The target was small ribosomal subunit protein bS20 from unclassified Gammaproteobacteria.

Target sequence: MANTKQAEKRNRQNEKNRQNNKWQISRMRTAIKNVRLQIAAKDYAESMNAFKIATSFIDRLESKGKIHCNTAARLKSRLNAAIKALLPVADAS

Starting binder sequence: SPEDQKALEEIWKAFDARVDEIKAQGLSPEDEGVAILLASLVYMQNLADQLEEMEERAAKEANQ

The two are predicted to dock like this:
Amino acid sequence: MANTKQAEKRNRQNEKNRQNNKWQISRMRTAIKNVRLQIAAKDYAESMNAFKIATSFIDRLESKGKIHCNTAARLKSRLNAAIKALLPVADAS
Amino acid sequence: SPEDQKALEEIWKAFDARVDEIKAQGLSPEDEGVAILLASLVYMQNLADQLEEMEERAAKEANQ
């Protein structure tokens, strides 16, 4: 009786977690699509904002243990360097 | 799973190696920045694909 109820509770919690993860992944895909559009439009300032949104989803997934390394921090570091080299070129000089 | 963790690490390593490769090409600052941004998008897309596959596999195993 108790073991069966514990298994059912675990299954419901696991299902909720899967749905939440799928929604976070879908929202991350949308943010990636927006970044692609902004790069194609050569609006690199808006591309930087869209990357910040995309990496926030990676941070959430990492904190939940879905990603087991510090990839979000290293991704952000490399992106910031690349974007600074790209934008704002006129302002930086 | 260990296989999933290895796949995630390989996706990251591919991105890191691509960034190093781009930097070695001697591109203009604008071309290098665009290439790194595009490589980052590829990484994020591959990551999203891998995470989605992991969630789908877990759902199938729970039902099987």

All structures and binding effects described here were predicted computationally, and none was measured in an experiment.

## Design 1

The starting binder served as the first template (the best design so far) and received p.Leu47Phe/p.Leu51Asn/p.Glu55Lys in helix 2. Leu47 had rested against target Ile58 and Leu51 against target Ile25, while Glu55 had hydrogen-bonded to target Asn21 and paired with target Lys66. The design ranked far lower and could not be placed reliably on the target. Lost hydrophobic contact and charge reversal were plausible, unseparated causes.

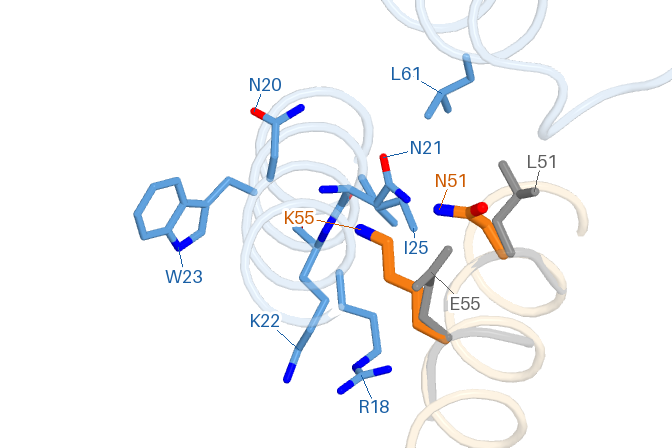
Edits p.Leu51Asn/p.Glu55Lys overlaid on the template pose near target Asn21, Ile25 and Leu61, with old side chains gray, new ones orange and target residues blue. These views use one predicted model apiece and draw its polar contacts as dashes; the text follows the consensus of the predictions, so the two can differ.

## Design 2

In p.Val19Gln/p.Glu55Trp/p.Ala62Trp, the replaced valine in helix 1 had contacted target Arg78, the glutamate target Asn21 and Lys66, and the alanine nothing consistently. The combination was predicted to diminish binding sharply. No dependable complex emerged, perhaps because tryptophan could not reproduce the glutamate's polar contacts, though the other edits may have contributed.

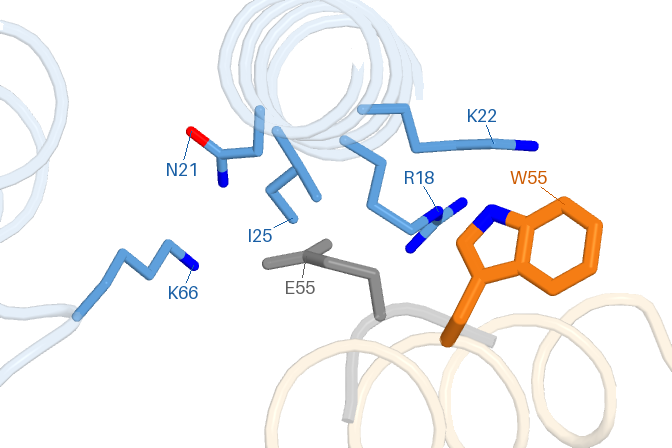
Edit p.Glu55Trp on the template pose, beside target Arg18, Asn21 and Lys66.

## Design 3

The edit p.Gly33Ala added a methyl group in helix 2, where glycine had only grazed target Ala82 and Leu86. This design ranked higher and became the template. Ala33 settled against both residues and binder Leu47 gained target Leu61, although binder Glu55 lost its salt bridge. Alanine probably filled a small gap while stabilizing the helix.

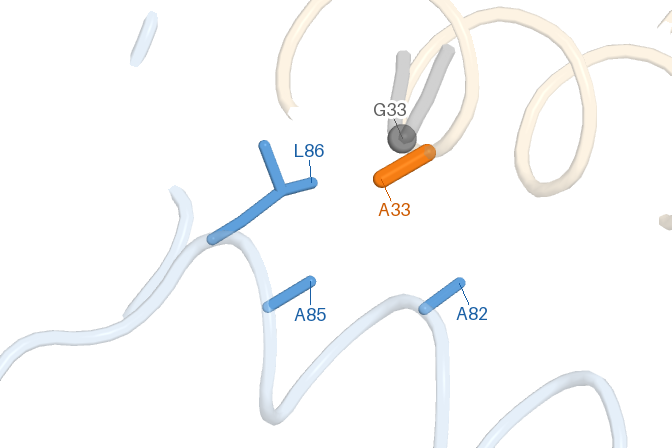
Edit p.Gly33Ala with target Ala82, Ala85 and Leu86.

## Design 4

Before p.Asp16Lys/p.Ile36Val/p.Leu47Phe, binder Asp16 had formed a salt bridge with target Arg78, Ile36 had brushed target Arg78 and Ala82, and Leu47 had contacted target Leu61. The result ranked much lower, with no trustworthy binding geometry. Lysine facing arginine would be expected to repel, and phenylalanine may have crowded the leucine's site.

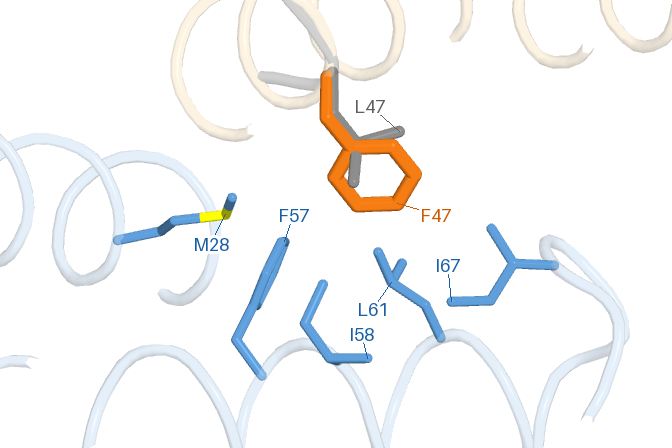
Edit p.Leu47Phe on the template pose, among target Met28, Ile58 and Leu61.

## Design 5

Near the binder's C terminus, p.Ala62Glu replaced an alanine in marginal contact with target Arg18. Predicted binding was essentially unchanged, and the template was retained. Glu62 merely skimmed target Asn14, apparently finding no firm partner for its charge.

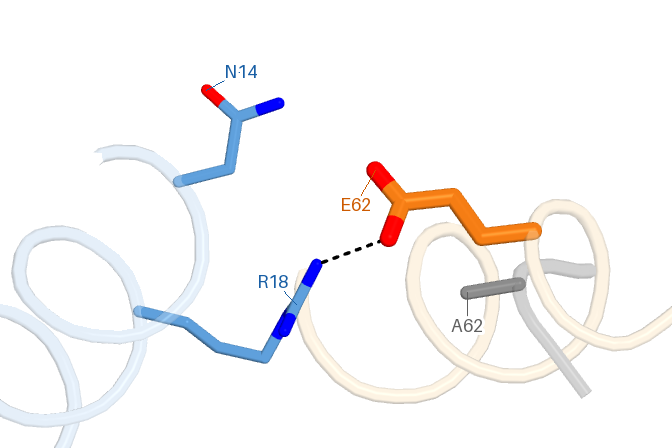
Edit p.Ala62Glu with target Asn14 and Arg18.

## Design 6

The edits p.Glu30Asp/p.Glu52Pro/p.Glu55Asp altered helix 2 glutamates that had, respectively, leaned on target Leu86, paired with target Arg29 and hydrogen-bonded to target Asn21. Binding was predicted to diminish greatly, and the binder's placement was uncertain. Proline removed a salt-bridging charge and probably disrupted the helix, while the shorter aspartates may have lacked reach.

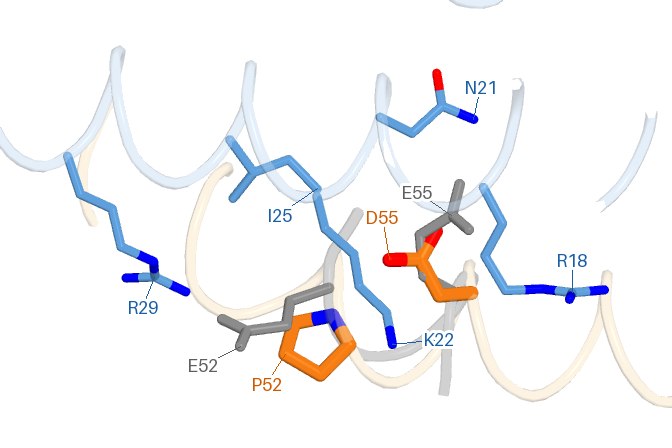
Edits p.Glu52Pro/p.Glu55Asp on the template pose, near target Asn21, Ile25 and Arg29.

## Design 7

On its own, p.Ile36Val trimmed the side chain that had lightly touched target Arg78 and Ala82. The design ranked about level with the template and was not adopted. Val36 lay against target Ala82. This tolerance suggested that the drop in design 4 arose from one or both of its other edits.

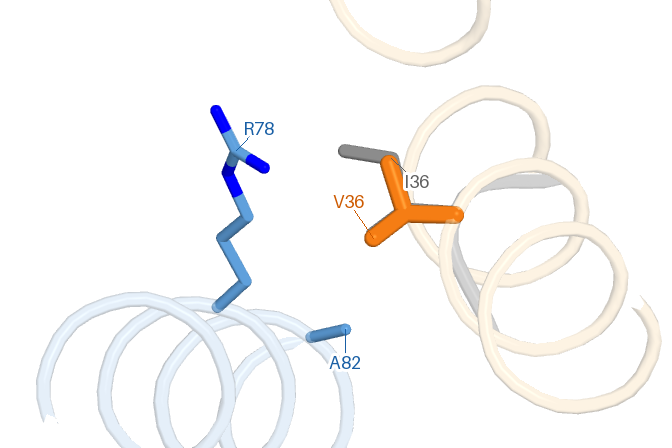
Edit p.Ile36Val with target Arg78 and Ala82.

## Design 8

In helix 1, p.Gln25Lys changed a residue with no consistent target partner. The ranking hardly moved, so the template stood. Lysine also found no stable contact and was presumably too distant to matter.

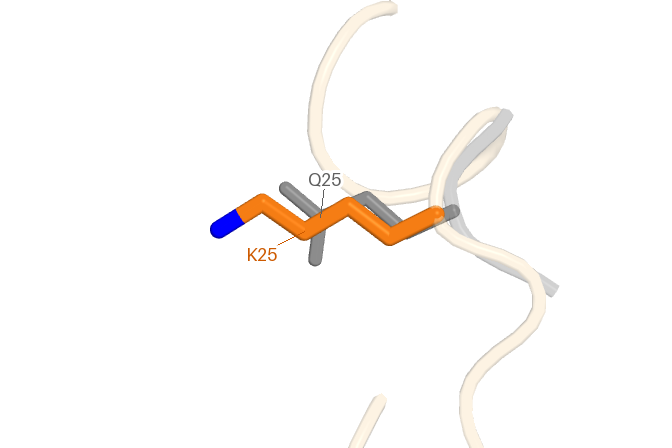
Edit p.Gln25Lys, with no target residue near enough to draw.

## Design 9

The edit p.Leu41Met fell in the middle of helix 2, where leucine had nestled among target Ile32, Val35, Arg36 and Phe51. It was predicted to diminish binding substantially. Methionine kept these partners except Phe51, and in binder helix 1, Trp12, Phe15 and Val19 lost packing against target Thr71, Leu75 and Arg78, respectively. With new contacts appearing at target Ile67, this suggested that the unbranched side chain let the binder shift.

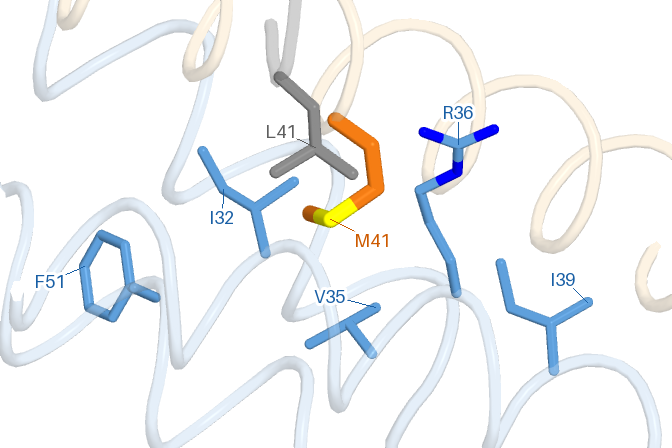
Edit p.Leu41Met with target Ile32, Val35, Arg36 and Phe51.

## Design 10

The neighboring edit p.Ser40Thr enlarged a serine that had just reached target Leu75 and Leu79. The design ranked far below the template and gave no reliable complex. Threonine's extra methyl group may not have fitted, and its branching is also unfavorable in helices.

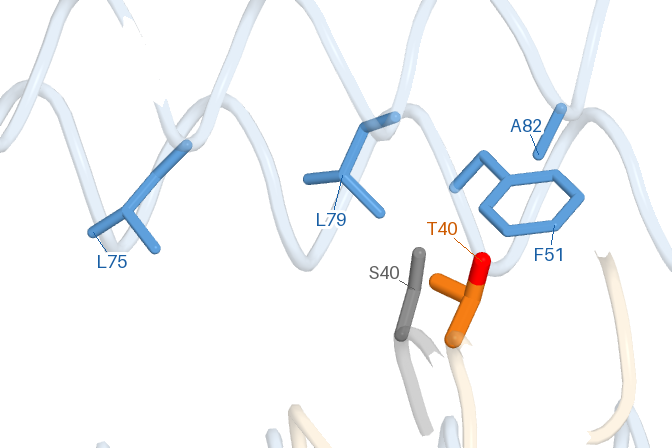
Edit p.Ser40Thr with target Phe51, Leu75 and Leu79.

## Design 11

This design carried p.Asp16Glu/p.Gln45Glu/p.Gln50Leu. Binder Asp16 had paired with target Arg78, Gln45 had grazed target Arg29, Ile32 and Arg36, and Gln50 had lacked a regular partner. Predicted binding stayed comparable, and the edits were dropped. Glu16 bridged target Arg74 and Arg78, while Glu45 met target Ile32 and paired with target Arg36. Binder Lys23 also approached target Arg78, and that repulsion may have offset the added salt bridges.

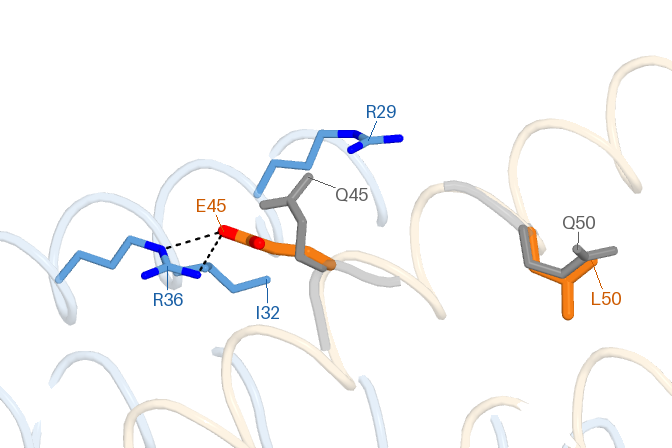
Edits p.Gln45Glu/p.Gln50Leu with target Arg29, Ile32 and Arg36.

## Design 12

The edits p.Trp12Phe/p.Asp16Ser/p.Leu51Pro replaced a tryptophan covering target Thr71, Arg74 and Leu75, the aspartate paired with target Arg78, and a leucine against target Ile25, Phe57 and Leu61. A much lower ranking followed, without a dependable pose. Proline within helix 2 was a likely cause, but its effect could not be separated from the lost charge or smaller ring.

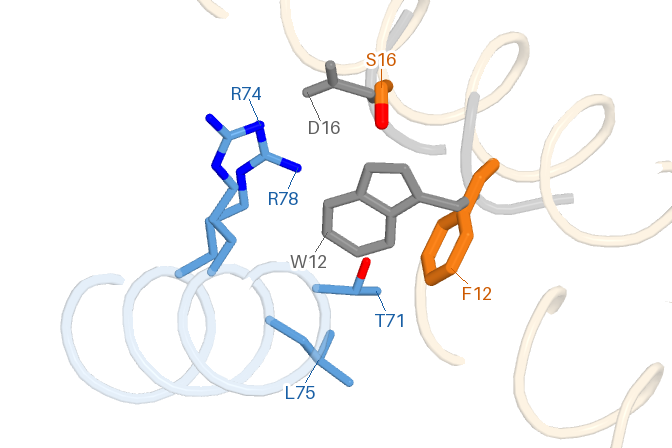
Edits p.Trp12Phe/p.Asp16Ser on the template pose, facing target Thr71, Arg74, Leu75 and Arg78.

## Design 13

Before p.Phe15Tyr/p.Val42Asp/p.Ala62Glu, binder Phe15 had lain against target Leu75 and Arg78, while Val42 and Ala62 had only brushed target Arg36 and Arg18, respectively. Together the edits were predicted to boost binding, and the design became the template. Tyr15 preserved the ring's contacts, and salt bridges joined Asp42 to target Arg36 and Glu62 to target Arg18. Charge complementarity probably helped, although p.Ala62Glu alone had been neutral.

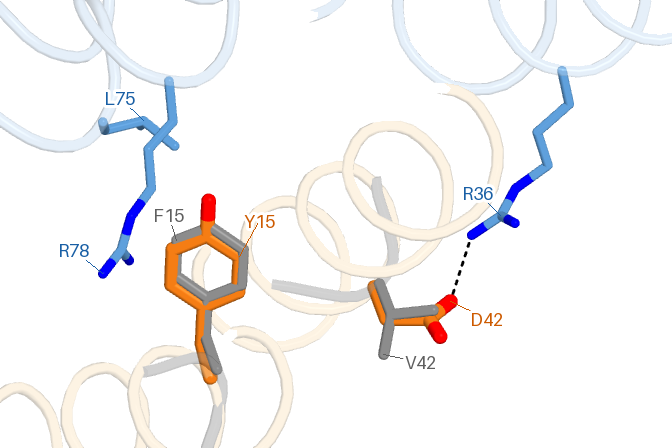
Edits p.Phe15Tyr/p.Val42Asp with target Arg36, Leu75 and Arg78.

## Design 14

In p.Trp12Ala/p.Lys13Arg/p.Val34Ala, the tryptophan had covered target Thr71, Arg74 and Leu75, the lysine had made no lasting contact, and the valine had met target Leu86. The design ranked roughly equal to the template, which was kept. Ala12 only skimmed target Thr71, Arg13 remained unengaged, and Ala34 retained target Leu86. Helix 2 gained contacts with target Ile58, Ile67 and Thr71 while losing some with Phe51 and Leu86, so gains and losses may have balanced.

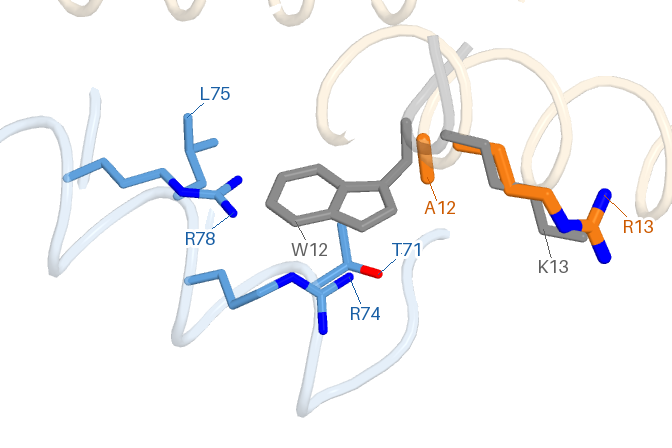
Edits p.Trp12Ala/p.Lys13Arg with target Thr71, Arg74 and Leu75.

## Design 15

Helix 2 received p.Val34Ala/p.Leu38Asp/p.Met54Gln. Val34 had contacted target Leu86, Leu38 had rested on target Ile39, and Met54 had grazed target Lys66. This design ranked higher and was carried forward as the template. Ala34 and Gln54 kept similar contacts, whereas Asp38 joined binder Asp42 in pairing with target Arg36. The new salt bridge plausibly outweighed lost hydrophobic packing, although no design isolated it.

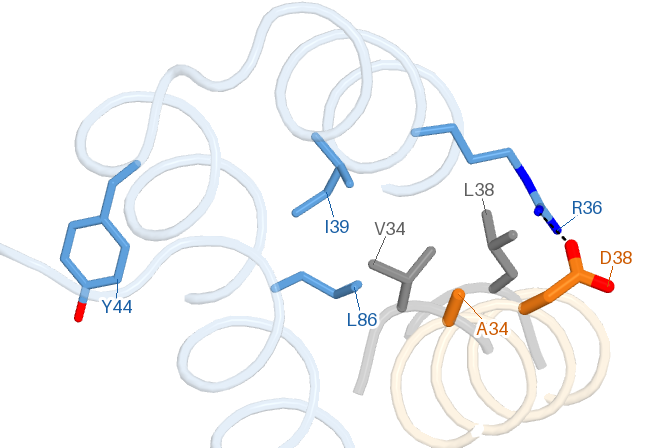
Edits p.Val34Ala/p.Leu38Asp with target Arg36, Ile39 and Leu86.

## Design 16

The single edit p.Trp12Ala removed a ring that now contacted target Thr71 and Arg74 but no longer Leu75. It was predicted to boost binding and was kept. Ala12 scarcely reached target Thr71, but binder Tyr15 and Ile36 gained packing against target Arg78, and binder Tyr43 against target Thr71; binder Leu47 lost target Leu61. Removing the bulk may have let neighboring residues settle closer. Any such benefit appeared to depend on context, since design 14 included this edit without gain.

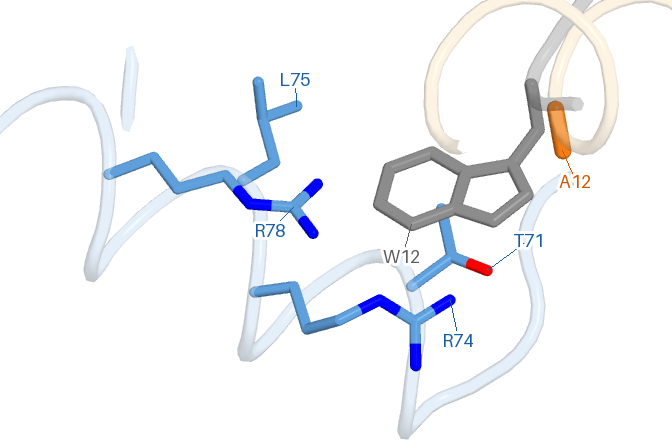
Edit p.Trp12Ala with target Thr71, Arg74, Leu75 and Arg78.

## What the predictions favored

Design 16 was the best overall and ranked far higher than the starting binder, with a confidently predicted interface. It carried p.Trp12Ala/p.Phe15Tyr/p.Gly33Ala/p.Val34Ala/p.Leu38Asp/p.Val42Asp/p.Met54Gln/p.Ala62Glu.

Final binder sequence: SPEDQKALEEIAKAYDARVDEIKAQGLSPEDEAAAILDASLDYMQNLADQLEEQEERAAKEENQ

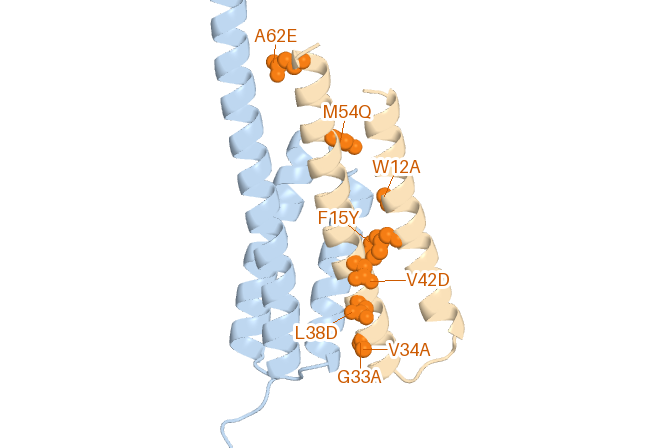
The final complex, with the target pale blue, the binder pale orange and side chains differing from the start as orange spheres.

The predictions favored a hydrophobic stripe along binder helix 2, formed by Leu37, Leu41, Met44, Leu47 and Leu51, against a target surface including Ile25, Ile32, Ile39, Ile58 and Leu79. Small side chains suited binder positions 33 and 34 beside target Leu86, position 40 beside target Leu79 and, in the final context, position 12. An aromatic ring at binder position 15 covered target Leu75 and Arg78.

Around this core, the favored designs matched target arginines with binder acids: Asp16 for Arg74 and Arg78, Asp38 and Asp42 for Arg36, and Asp49 and Glu52 for Arg29. Binder Glu55 hydrogen-bonded to target Asn21. Extra salt bridges did not always raise the ranking.

The predictions argued most directly against methionine at binder position 41 and threonine at 40, despite their conservative appearance. Prolines in helix 2, phenylalanine at 47, loss of the acid at 16 and replacement of Glu55 also appeared unfavorable, although each was tested only alongside other edits.